Engineer: The target is a cyclophilin-like domain-containing protein from Pseudomonadota, with this sequence: MPIPIQITAGQTVLNAVLNDTTTARALAARLPMTVEGQRAEFDYCCIARTALETNPAELQDGWTNGDLLYGGGWFAILFAGQEQSKSYRDQMIVGHLEKGELARVRALGANESFTLSLR

The starting minibinder is: NLDDGLFKLRKILMKAFDSSFVYSIFERVYARIEEKGLEEEDIDLDILVELAIEIDPDLKEEIEELVKEYEEQ

Here is the predicted structure of the unmutated complex.
Amino acid sequence: MPIPIQITAGQTVLNAVLNDTTTARALAARLPMTVEGQRAEFDYCCIARTALETNPAELQDGWTNGDLLYGGGWFAILFAGQEQSKSYRDQMIVGHLEKGELARVRALGANESFTLSLR
Amino acid sequence: NLDDGLFKLRKILMKAFDSSFVYSIFERVYARIEEKGLEEEDIDLDILVELAIEIDPDLKEEIEELVKEYEEQ
């Protein structure tokens, strides 16, 4: 069952959906949460500090732009790089931004505080 | 501080290692911080690097080279 969430950065509210993976369900159970993110070439990488359980069968190589990732106590909003992403093996993709939200996340600043909440 | 150190270590390790491996290191780093009772205000990049090396000693030389390269920029 997909789980609708919001990701809020200041006045910007991004709609997203968590998928049905083991990790996504564990993440949903911890919402609301606030993570501090820094902008990089392909994503916002955000400190979440808590490792969540992972089913190895649910890992994938690469991502699609708009994907959300959770690994090793890090949360990421992947806004670019999907064409080069296959070299990034064994990614824990936990969700995806809804259509139209990608441009809005790309317009955000260098450092952002993101609050994740159930919708 | 701890957050700055975490971002720096992530950037350093991502230059040479697969992200999934890097994530496994961070999982164990958090566990070692708790086990040792380290205070967040006392943790910086140097301490995080020491923890990473303790976790995977076979990578000591490579991690030290990556840190040196990072600091030279």
């Amino acid at each position: 069952m997909p789980i609708p969430i919001q990701i809020t950065a200041g006045q910007t509210v991004l709609n997203a959906v968590l998928n049905d993976t083991t990790t996504a369900r564990a993440l949903a159970a911890r919402l609301p949460m606030t993570v501090e993110g820094q902008r990089a070439e392909f994503d916002y990488c955000c400190i979440a500090r808590t490792a969540l359980e992972t089913n190895p069968a649910e890992l994938q190589d690469g991502w699609t732009n708009g994907d959300l990732l959770y690994g090793g106590g890090w949360f990421a909003i992947l806004f670019a790089g999907q064409e080069q992403s296959k070299s990034y093996r064994d990614q824990m993709i936990v969700g995806h931004l809804e259509k139209g939200e990608l441009a809005r996340v790309r317009a955000l600043g260098a450092n952002e505080s993101f609050t994740l909440s159930l919708r | 501080n701890l957050d700055d150190g975490l971002f720096k270590l992530r950037k350093i390790l991502m230059k040479a290692f697969d992200s999934s491996f890097v994530y496994s290191i961070f999982e164990r780093v958090y566990a070692r911080i708790e086990e040792k009772g380290l205070e967040e205000e006392d943790i910086d990049l140097d301490i995080l690097v020491e923890l990473a090396i303790e976790i995977d000693p076979d990578l000591k030389e490579e991690i030290e080279e990556l840190v040196k390269e990072y600091e030279e920029q």

Analyst: However plausible, the structures and binding effects here are all computed, not measured.

Engineer: What does D3Y+S19D+I55V do to the binder?

Analyst: It is predicted to weaken binding sharply, leaving no reliable pose. In the starting design, D3 lies against target I47 and forms a salt bridge with R49, S19 hydrogen-bonds to target Q91, and I55 has no lasting contact. Any of the swaps could be responsible. The start remains the incumbent.

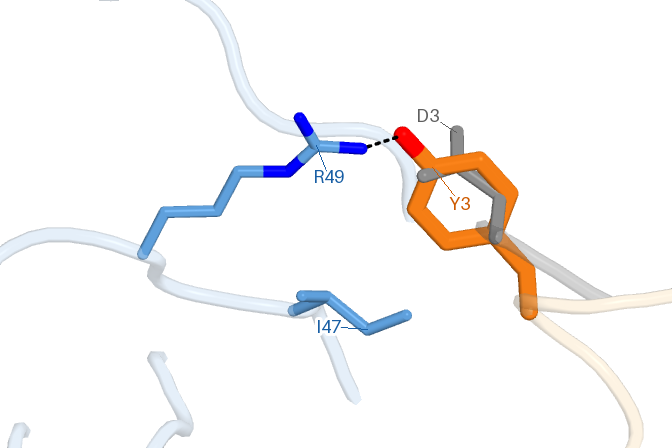
D3Y beside target I47 and R49, with the old side chain gray, the new one orange and target residues blue. The close-ups each come from a single predicted structure, whose polar contacts are dashed; only those that persist from model to model count as bonds in the text.

Engineer: And D3N+D4E+E40D?

Analyst: Predicted binding is improved, making this the incumbent. N3, in the first helix, keeps the contact with target I47 but gives up the salt bridge to R49. The shorter loop residue D40 still pairs with that arginine, and position 4 stays off the target. The contacts don't explain the gain, but a charge at position 3 appears dispensable.

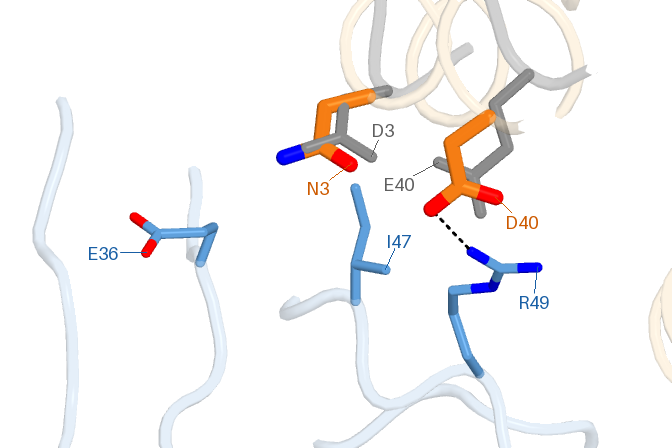
D3N and E40D with target E36, I47 and R49.

Engineer: How does V22R+Y23N+Y70F fare?

Analyst: It underperforms badly in silico. Y23, in the second helix, covers target L69, G71 and W74, whereas the small, polar N23 reaches only G72. R22 grazes target Y88, F70 makes no steady contact, and binder L6 loses W74. New polar links to target D43 and Q38 don't compensate. Losing the ring at 23 is a likely cause, though it isn't isolated.

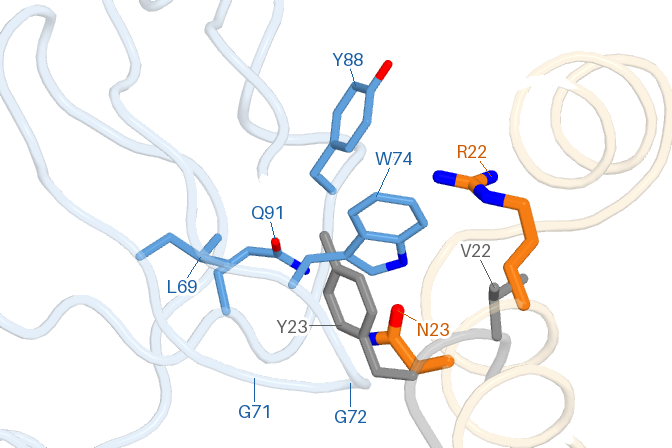
Y23N and V22R with target L69, G71, G72, W74, Y88 and Q91.

Engineer: What about F7Y alone?

Analyst: The modelled interface deteriorates greatly. F7 nestles among target strand residues G37, Q38, C45, I47 and W74. Tyrosine keeps all but G37 and hydrogen-bonds to the backbone of E36, Q38 and C45. Those bonds may not repay the cost of taking a hydroxyl out of water and fitting it into a snug site.

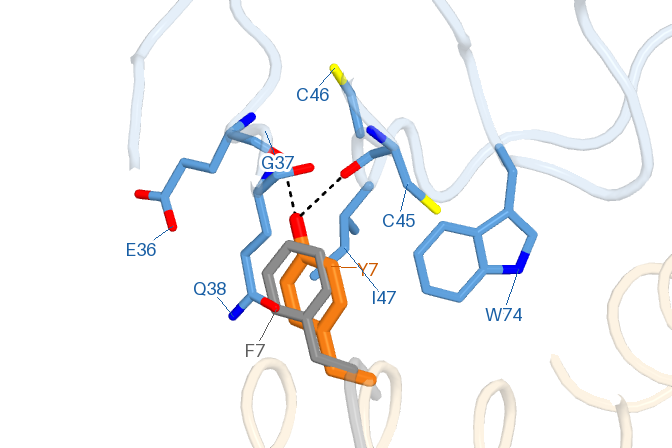
F7Y among target E36, G37, Q38, C45, C46, I47 and W74.

Engineer: What happens with E27L+Y30M?

Analyst: Predicted binding is greatly reduced, and no dependable pose emerges. In the incumbent, these second-helix residues meet a target loop, E27 at A51 and Y30 at R49. The candidate removes both a charge and a ring, so I can't separate their effects.

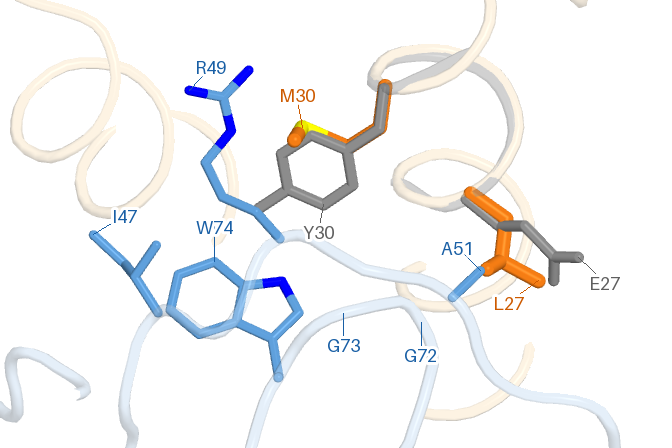
E27L and Y30M laid onto the earlier pose, with target I47, R49, A51, G72, G73 and W74.

Engineer: What comes of L2I+A16G?

Analyst: This candidate outperforms the incumbent in silico and replaces it. Position 2 only brushes target R49 before and after, and position 16 has no steady contact. Elsewhere, binder R10 gains a salt bridge with target D43. The benefit may be indirect, perhaps a small shift in how the first helix sits.

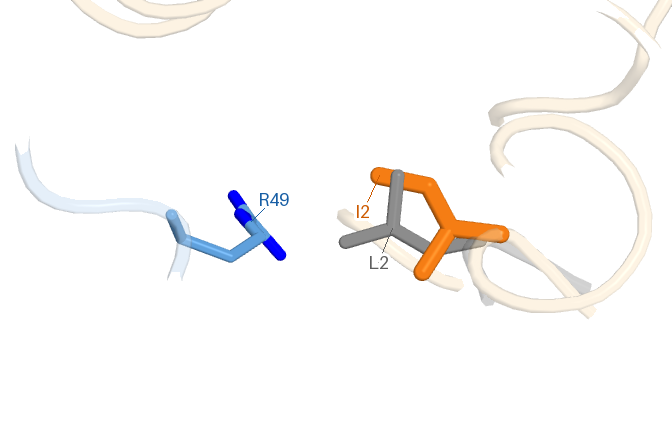
L2I next to target R49.

Engineer: And L6I+E27I?

Analyst: The pair is predicted to diminish binding substantially. I6 touches target I47 and W74 as leucine does, while position 27 moves from target A51 to G72, which binder Y23 now also meets. Binder F7 loses C45, R10 loses D43, and S19 loses Q91. Isoleucine branches close to the backbone, so either swap might disturb how the helices settle.

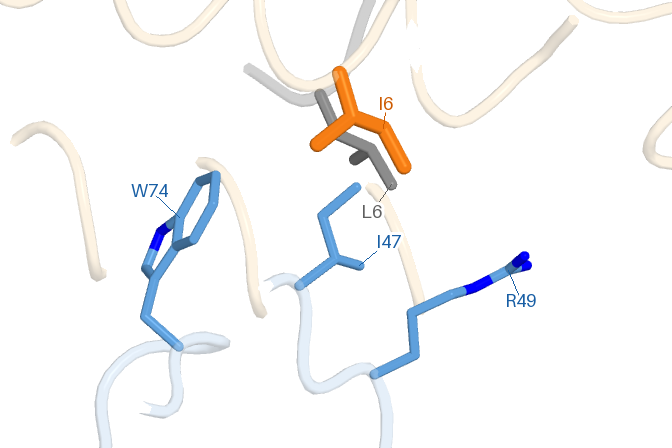
L6I with target I47, R49 and W74.

Engineer: What does L6F give?

Analyst: Predicted binding falls steeply. Leucine touches target I47 and W74, while phenylalanine trades W74 for R49. The second helix gains contacts with target Y88 and G72 but loses L69 and Q91, and the bridge from R10 to target D43 disappears. The larger ring seems to push the binder out of register.

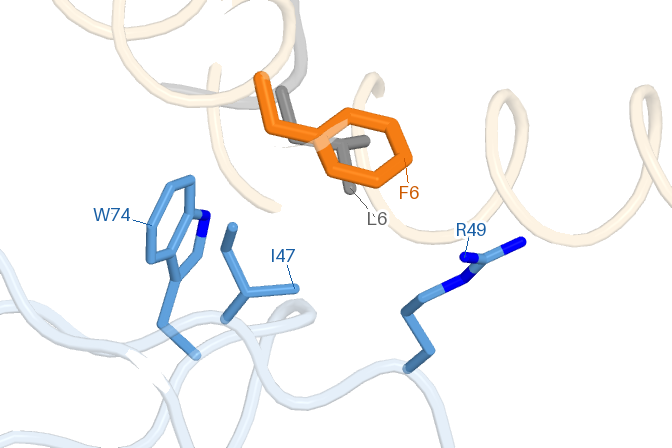
L6F with target I47, R49 and W74.

Engineer: How about R10Y+K11N+Y30N?

Analyst: Predicted binding is essentially unchanged, so the incumbent stays. Y10 still rests on target C45 and W74 but cannot form a salt bridge with D43. N11 skims target Q38 as lysine does, and N30 keeps the contact with R49. Binder L6 picks up R49 and F7 loses C45. The changes are either individually tolerated or offset one another.

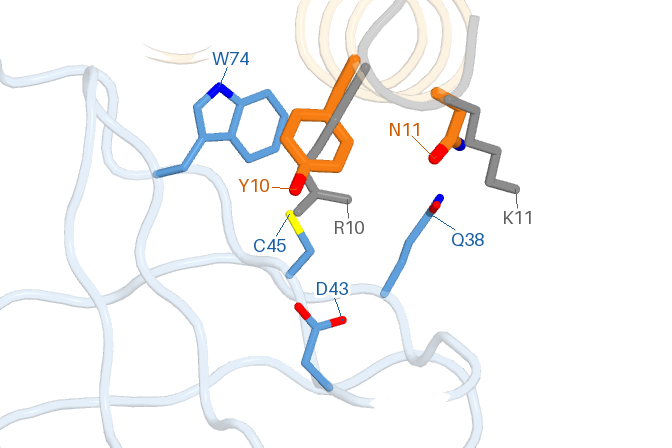
R10Y and K11N with target Q38, D43, C45 and W74.

Engineer: What about Y30F?

Analyst: It is predicted to boost binding and becomes the incumbent. The ring keeps target R49 and now also meets G72 and G73. Glycines leave their backbone exposed, and without the hydroxyl the ring can probably lie closer against that loop.

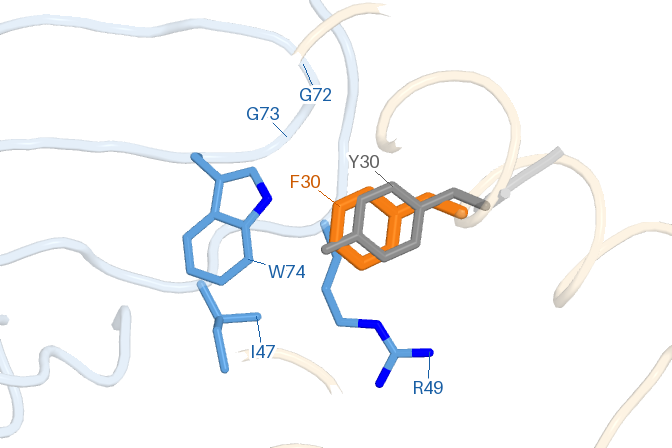
Y30F with target I47, R49, G72, G73 and W74.

Engineer: And F26V?

Analyst: The modelled interface deteriorates severely, with no trustworthy placement of the binder. F26, in the second helix, presses on target W74. Valine is also hydrophobic, but probably too short to reach the tryptophan or fill the space the ring leaves.

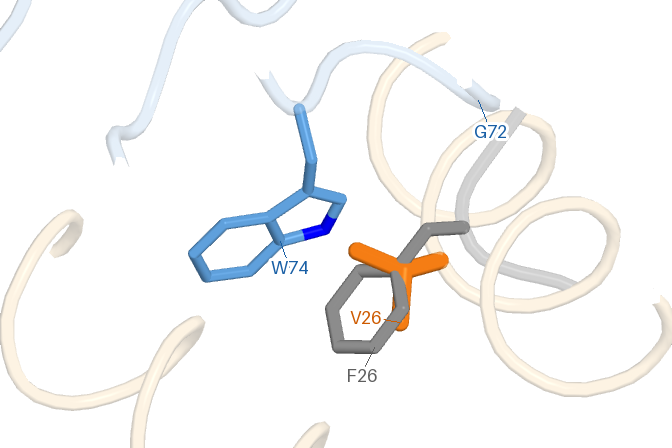
F26V laid onto the earlier pose, with target G72 and W74.

Engineer: What does F30K do?

Analyst: It is predicted to weaken binding drastically, and no convincing pose remains. The swap removes the ring lying against target R49, G72 and G73 and brings a positive charge near the arginine. Repulsion and lost packing could both contribute.

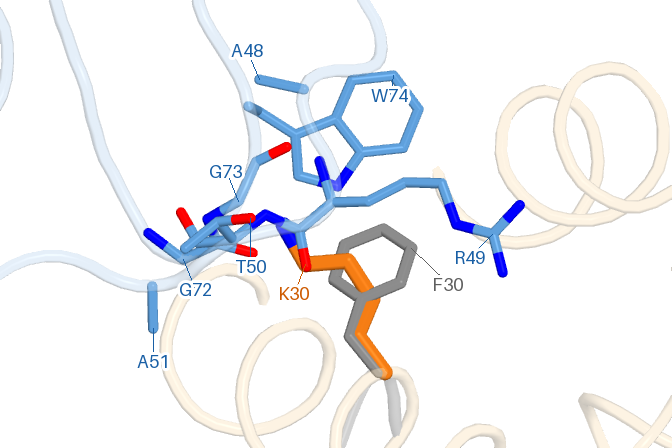
F30K laid onto the earlier pose, with target A48, R49, T50, A51, G72, G73 and W74.

Engineer: How does S20D do?

Analyst: Predicted binding holds about level, and the swap isn't kept. Both residues touch D90 in a target loop, though aspartate puts two negative charges close together. Water may screen the repulsion there.

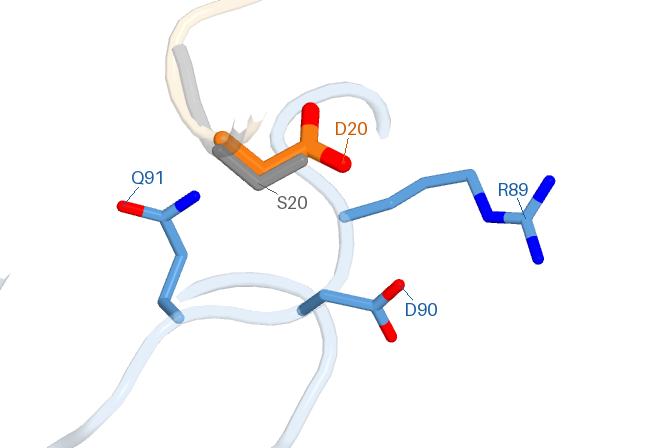
S20D with target R89, D90 and Q91.

Engineer: And E27Q+F30V?

Analyst: It heavily underperforms in silico, without a credible pose. Glutamine removes the charge beside target A51, and valine replaces the ring against R49, G72 and G73. Size alone is a doubtful explanation, since the small N30 is tolerated in an earlier combination, and E27Q may share the blame.

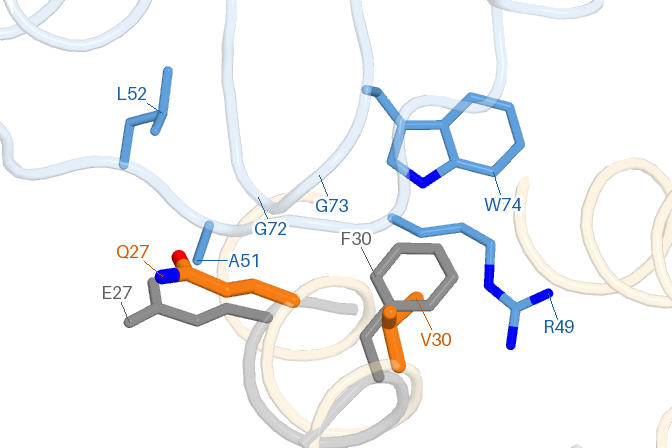
E27Q and F30V laid onto the earlier pose, with target R49, A51, L52, G72, G73 and W74.

Engineer: What follows from D18S?

Analyst: Predicted binding stays much the same, as does the incumbent. This binder loop position has no steady target contact with either residue. The bridge from binder R10 to target D43 drops out, again suggesting that it isn't essential.

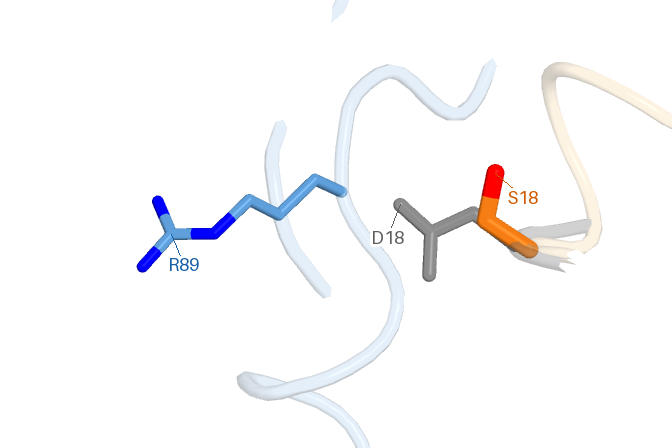
D18S near target R89.

Engineer: What about F26M?

Analyst: The swap is predicted to diminish binding markedly. Methionine still touches target W74. Binder F30 gains W74 and E27 gains G72, while R10 loses D43. Together with the valine result, this suggests that the tryptophan needs a broad, rigid ring here, beyond mere hydrophobic contact.

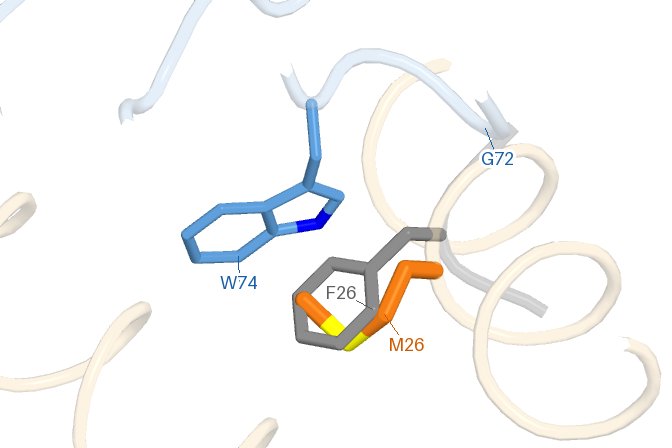
F26M with target G72 and W74.

Engineer: Which design comes out best overall?

Analyst: The incumbent, carrying L2I+D3N+D4E+A16G+Y30F+E40D. It far outperforms the start in silico and has a confidently modelled interface. Its sequence is: NINEGLFKLRKILMKGFDSSFVYSIFERVFARIEEKGLEDEDIDLDILVELAIEIDPDLKEEIEELVKEYEEQ

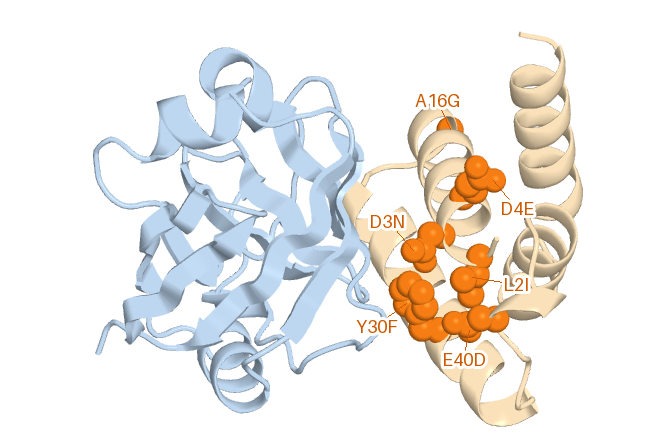
The final complex, with the target pale blue, the binder pale orange and side chains that differ from the start as orange spheres.

Engineer: What does this target want from a binder?

Analyst: The predictions favor a closely fitted hydrophobic face around target W74 and I47, built from binder L6, F7, Y23 and F26. Single swaps support leucine over phenylalanine at 6, phenylalanine over tyrosine at 7, and phenylalanine over valine or methionine at 26. Position 30 does best with phenylalanine against the target's R49 and glycine loop.

Around that core, the favored design has D40 pairing with target R49, S19 hydrogen-bonding to Q91, and E27 beside A51. Every candidate that replaces S19, Y23 or E27 fares much worse, though always alongside other swaps. Binder positions 10, 11, 18 and 20 appear more forgiving, and position 3 needs no charge.

The predictions argue against extra bulk at 6, a hydroxyl at 7, losing the ring at 26 and a positive charge at 30. Added hydrogen bonds and salt bridges don't appear to make up for disturbed packing.